Student: Which surface of the target does this minibinder cover?

The target, bacterial acyl carrier protein: MTRDEIFEKVREAFVDALGVEEDDVTADAKVFDDLGAESLDLLEIVYLLENAFRIKIPRDGIKDASKEGIDPSEYEVDGVLTEKALQKLREVMPEVPESEVEHGLTTNDIPRLFRVETFVNLVVRLLEDKVVEVDEGH

The starting binder: SPFSEEAVEAMEERMDRETISLFLPSMVFGNEESGKVETWEELGDFIADSFIKDVEADPESTPEDVEIAKVLAARFKERFAERIARH

Modelled complex:
Amino acid sequence: MTRDEIFEKVREAFVDALGVEEDDVTADAKVFDDLGAESLDLLEIVYLLENAFRIKIPRDGIKDASKEGIDPSEYEVDGVLTEKALQKLREVMPEVPESEVEHGLTTNDIPRLFRVETFVNLVVRLLEDKVVEVDEGH
Amino acid sequence: SPFSEEAVEAMEERMDRETISLFLPSMVFGNEESGKVETWEELGDFIADSFIKDVEADPESTPEDVEIAKVLAARFKERFAERIARH
Repeated sequence: MTRDEIFEKVREAFVDALGVEEDDVTADAKVFDDLGAESLDLLEIVYLLENAFRIKIPRDGIKDASKEGIDPSEYEVDGVLTEKALQKLREVMPEVPESEVEHGLTTNDIPRLFRVETFVNLVVRLLEDKVVEVDEGH
Repeated sequence: SPFSEEAVEAMEERMDRETISLFLPSMVFGNEESGKVETWEELGDFIADSFIKDVEADPESTPEDVEIAKVLAARFKERFAERIARH
């Protein structure tokens, strides 16, 4: 599946959940600030993407302690993101300008970074991980 | 409504913010999924229950805030179920 095909399916999910115009759903559109999404909309979009791509999108924020987990203090201190968290953000969200991922960013600021392209990149990564898992199982 | 319009609106904004904060870090940081949530219905219940618990644990919460939180949590579960049922 090509990136353009993934983008079109992601766009469809945003239109279905938000009722916005298809042309408003551009790659650089900010999910909250430009498209007016709320929490229920995001959860519905995640549901639609999981079904469309047959993937599992991480949610609820709770770690499984039986596996190698991430210590929350490695990512935030009093709500302020650590340098490790900022490095992870830059890696996972390359579509976000580096000027928006700087020292002082808080966990409450993270939602404002989300673009439509953020979800495209998330789906691409999860589909790539799914292929790697199948190959390793051989 | 038996509740002030200001109190309800503030609690709605709080629930929206806390719901996003509950799941967004997992999407960004690649955390493992919780073993507690297997279905979309269970996710809706988990979010609703987590919100009520957060409001109850907040030392600044009034009794009115807790009652509003319970009303909003129940409404959230109904609305989430309705959205999923469309598909």

Tutor: A largely helical surface, with hydrophobic patches bordered by acidic residues, and a loop carrying the target's Arg59. All structures and outcomes here are computed predictions, not measurements.

Student: Does W40F give the binder better predicted affinity?

Tutor: No, about equal, so the start remains the working design. In helix 3, either ring lies against the target's Val46, Tyr47, Glu50 and Arg59, so the smaller aromatic seems sufficient.

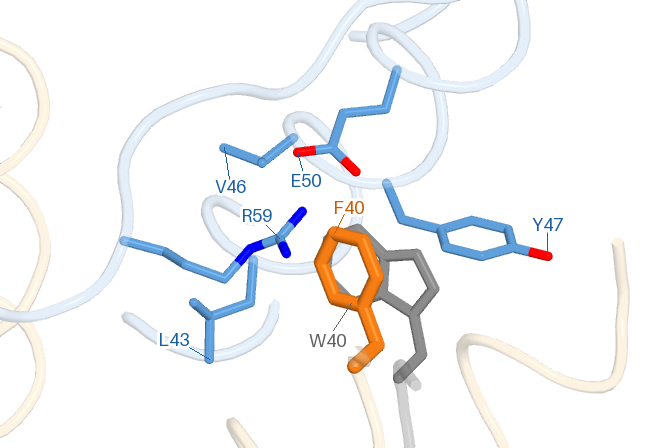
W40F, with the old side chain gray, the new one orange, and target residues including Tyr47 and Arg59 blue. Only one of the repeated predictions is pictured each time, with dashes for its possible hydrogen bonds; some don't hold up in repeat predictions, and the text doesn't count them.

Student: Would I20P+L22G be expected to bind less well?

Tutor: Yes, far less well. The binder's Pro20 keeps Ile20's contacts with the target's Phe32, Ser39 and Pro111, and position 22 loses only a glancing touch. Proline and glycine both destabilize helices, so helix 1 probably suffers, though neither change is tested alone.

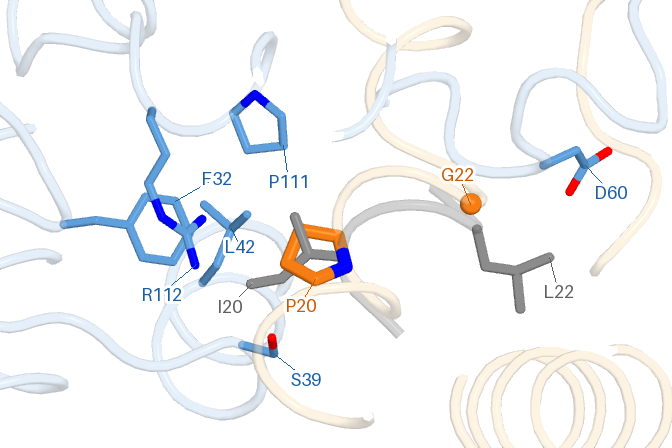
I20P+L22G near the target's Phe32, Ser39 and Pro111.

Student: Does F80L make the modelled binder less effective?

Tutor: No, more effective, and it joins the working design. Both side chains reach from helix 4 to the target's Leu40 and Leu43. Leucine may fit that aliphatic patch more comfortably; the binder's Trp40 also gains contact with target Leu43, while its Ile47 loses it.

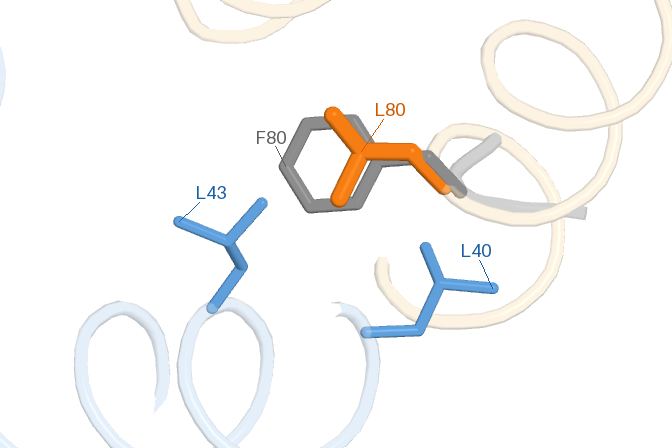
F80L beside the target's Leu40 and Leu43.

Student: Is F76T worth making?

Tutor: Not for binding; no change is expected. In helix 4, Phe76 covers the target's Leu40 and Leu43, whereas threonine only grazes Leu40. Neighbouring binder residues may cover that patch well enough.

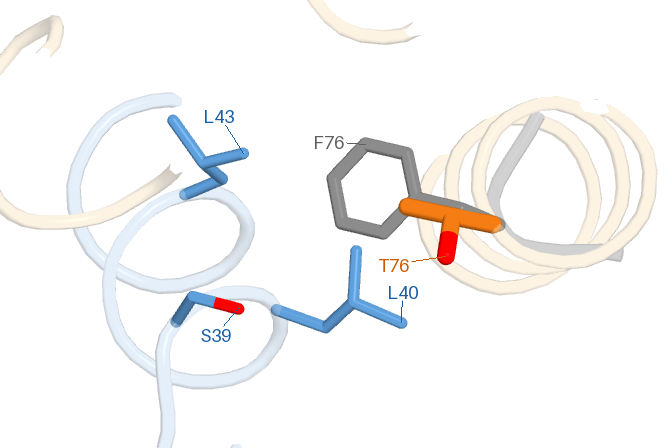
F76T with the target's Ser39, Leu40 and Leu43.

Student: Does S26A hurt binding?

Tutor: No, predicted binding is essentially unchanged. Ser26 in helix 1 lies along the target's loop and hydrogen-bonds to its Gly61 backbone. Alanine retains only the Arg59 contact, suggesting that bond is dispensable.

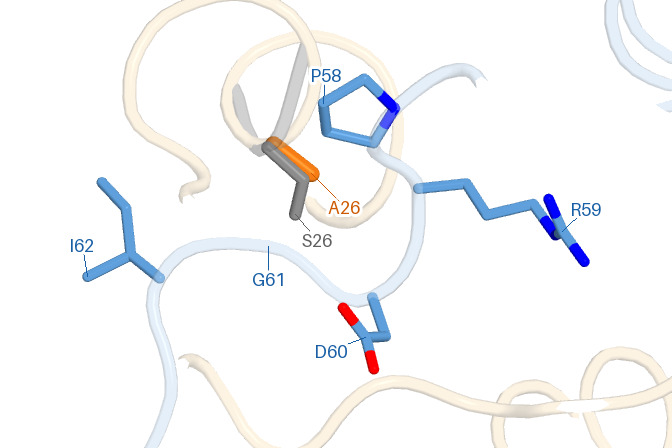
S26A along the target's loop from Pro58 to Ile62.

Student: Does M11L+N31D improve affinity over the working design?

Tutor: No, computed affinity is about equal. Binder position 11, in helix 1, has no lasting target contact, and loop position 31 merely brushes the target's Pro58 either way.

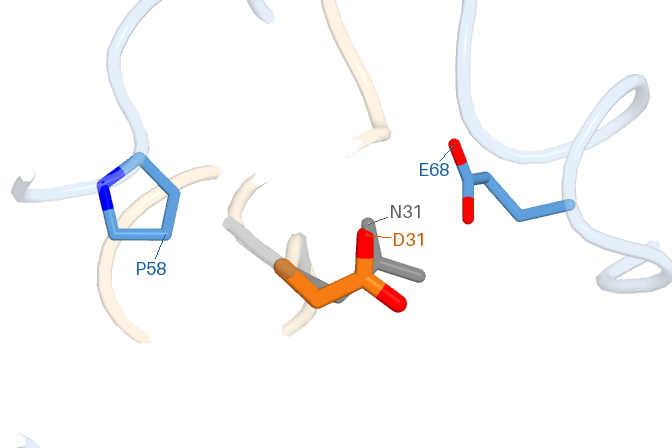
N31D near the target's Pro58 and Glu68.

Student: Would F23L+R83N bind less well?

Tutor: No, about as well, by prediction. In helix 1, Leu23 keeps the target's Leu43 and Arg59 but loses Leu42 and Val46. In helix 4, Asn83 gives up salt bridges to the target's Asp41 and Glu44. The contacts don't explain why this costs so little.

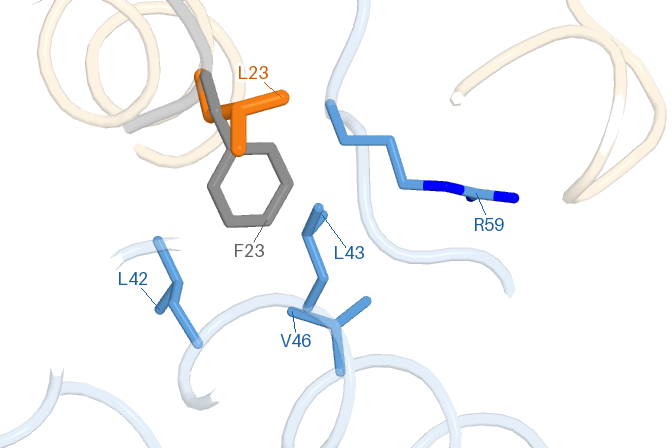
F23L among the target's Leu42, Leu43, Val46 and Arg59.

Student: Does S34M render the binder less effective?

Tutor: No, it is predicted to bind better, and is carried forward. Ser34 in helix 2 skims the target's Pro58 and Asp60; methionine rests against its Arg59. The binder's Met27 and Val28 also gain backbone hydrogen bonds with target Ile62. Methionine's length and helical preference may help settle the binder against this loop.

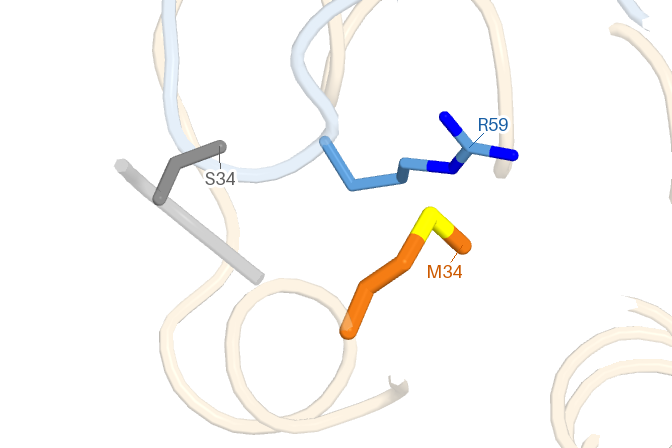
S34M beside the target's Arg59, with the old binder laid onto the new pose.

Student: What about I84L+H87R? Worth it?

Tutor: Not for binding, which is expected to stay level. In helix 4, Leu84 keeps the target's Tyr47 and adds Glu44. At the binder's tip, Arg87 replaces histidine's hydrogen bond to target Glu44 with salt bridges to target Asp16 and Glu44. The binder's Arg86 loses its own Glu44 bridge, perhaps cancelling any gain.

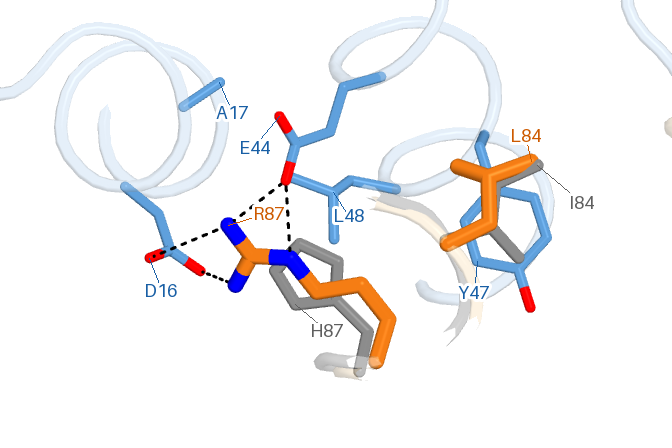
I84L+H87R with the target's Asp16, Glu44 and Tyr47.

Student: Does M34Q+G35Y hurt?

Tutor: Yes, predicted binding falls. In helix 2, Gln34 loses methionine's contact with the target's Arg59, while Tyr35 meets its Pro58. The backbone bonds to target Ile62 disappear, suggesting a disturbed fit along the loop, but neither change can be blamed alone.

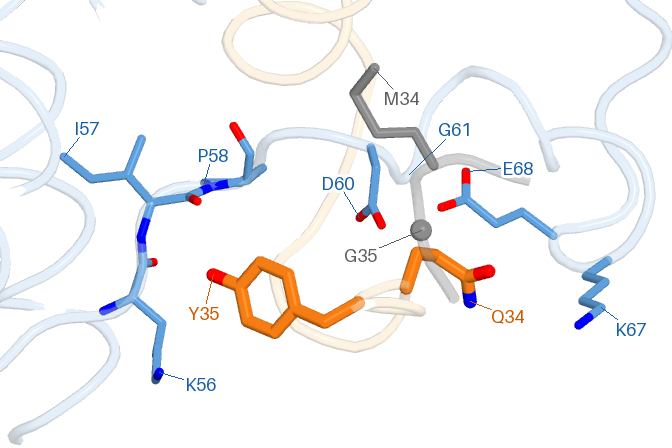
M34Q+G35Y near the target's Pro58, Asp60 and Lys67.

Student: Does I20K+P25Y give better affinity than the working design?

Tutor: Yes, better predicted affinity, so both helix 1 changes stay. Lys20 keeps isoleucine's contacts and adds the target's acidic Glu38. Pro25 touches the target's Ile110, while tyrosine also reaches Glu76 and Thr107, and binder Ser21 gains a hydrogen bond to target Asn108. Wider coverage and removing a helical proline could both help, though the changes aren't separated.

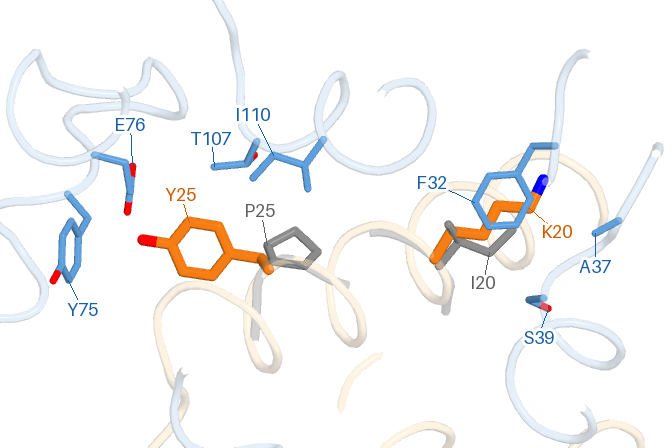
I20K+P25Y with the target's Phe32, Glu76, Thr107 and Ile110.

Student: Would G35D bind less well?

Tutor: No, about as well in the model. Gly35 in helix 2 hardly reaches the target's Arg59 and Asp60; aspartate contacts both. Attraction to the first may offset repulsion from the second.

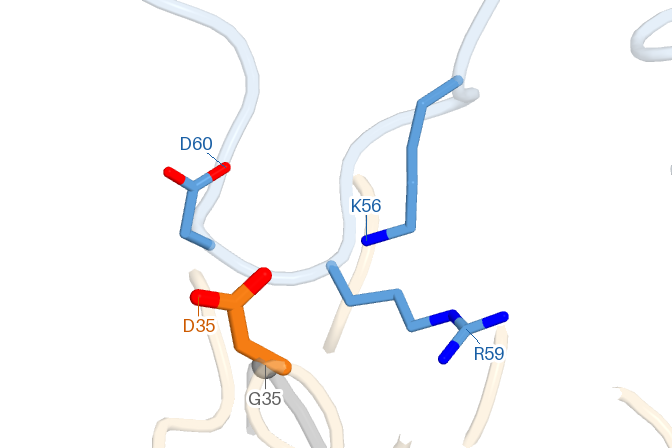
G35D near the target's Lys56, Arg59 and Asp60.

Student: Does K20V+M34A make the binder less effective?

Tutor: No, it is predicted to be equally effective. The binder's Val20 trades the target's Glu38 for Leu42, and its Ala34 scarcely meets target Arg59. Methionine's contact therefore looks inessential, unless valine compensates; alanine may preserve the helix just as well.

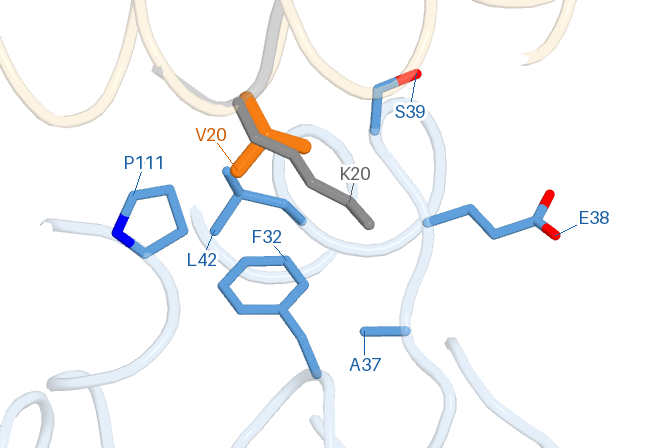
K20V among the target's Phe32, Glu38, Leu42 and Pro111.

Student: Is D16M+H87R worthwhile?

Tutor: Not for binding; no shift is expected. Replacing the binder's Asp16 in helix 1 removes a like charge near the target's Glu38, but leaves only a backbone hydrogen bond to its Ser39. Binder Arg87 again bridges to the target's own Asp16 and Glu44. Gains and losses may balance.

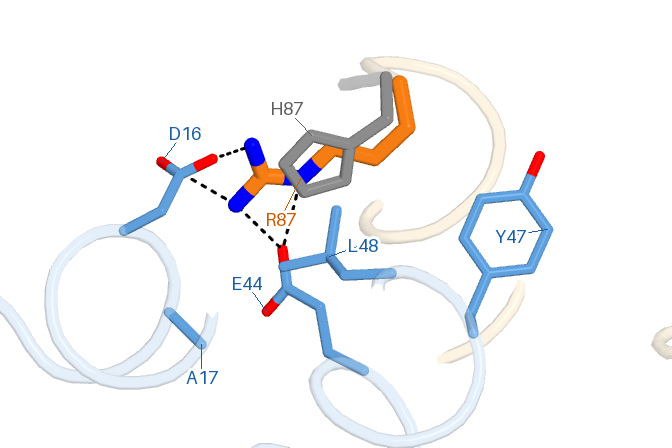
H87R with the target's Asp16, Glu44, Tyr47 and Leu48.

Student: Does I47F+R86N harm binding?

Tutor: No, computed binding is essentially unchanged. In helix 3, Phe47 meets the target's Leu43 just as isoleucine does. In helix 4, Asn86 drops the salt bridge to target Glu44, which may be redundant with the binder's Arg83 nearby.

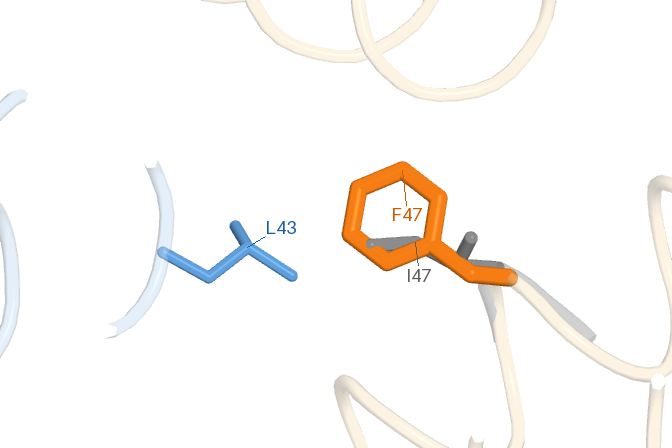
I47F beside the target's Leu43.

Student: Does K20R raise affinity?

Tutor: No, predicted affinity is about equal. The binder's Arg20 loses the target's Glu38 and Ser39 but keeps Phe32 and Pro111. Since valine is also tolerated, nonpolar contact from an intact helix probably matters more here than charge.

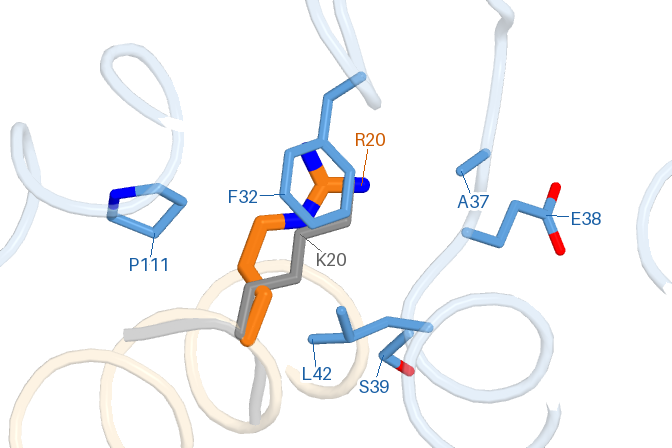
K20R near the target's Phe32, Glu38 and Pro111.

Student: Would A7E+S26A bind less well than the working design?

Tutor: No, it is expected to bind about as well. In helix 1, position 7 stays off the interface. The binder's Ala26 touches the target's Arg59 and keeps the backbone bond to Gly61, which needs no serine hydroxyl.

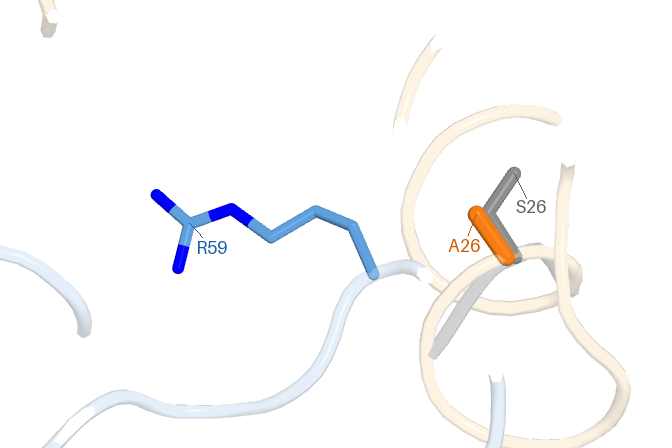
S26A beside the target's Arg59.

Student: Which design ranks best overall?

Tutor: The one carrying I20K+P25Y+S34M+F80L, predicted to bind far better than the start, with a confidently modelled interface: SPFSEEAVEAMEERMDRETKSLFLYSMVFGNEEMGKVETWEELGDFIADSFIKDVEADPESTPEDVEIAKVLAARFKERLAERIARH

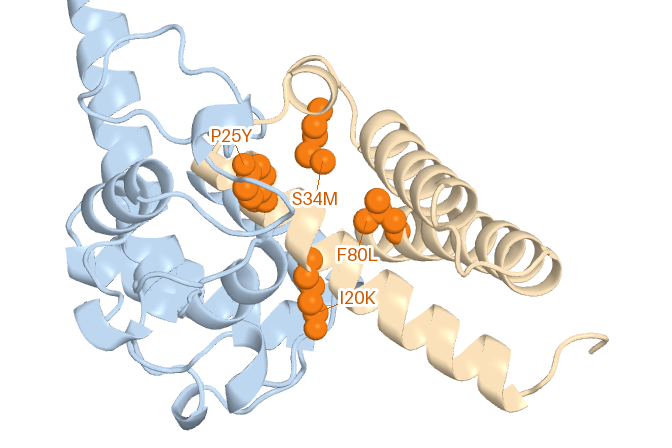
The whole final complex, target pale blue and binder pale orange, with side chains that differ from the start as orange spheres.

Student: So what does this target want from a binder?

Tutor: The predictions favor broad nonpolar coverage from intact helices. That means leucine at binder position 80 against the target's Leu40 and Leu43, with either tested aromatic at 40 over its Val46 and Tyr47. They favor the binder's Lys20 and Tyr25 together, spanning the target's Phe32, Pro111 and Ile110, and a helix-friendly residue such as methionine at 34, alongside backbone pairing with target Ile62. The binder's Leu24, Met27, Val28 and Phe29 also cover hydrophobic surface, though no design tests them.

Individual salt bridges from helix 4 appear negotiable. The combinations to avoid, by prediction, are proline and glycine at binder positions 20 and 22, and glutamine at 34 with a bulky tyrosine at 35 beside the target's loop.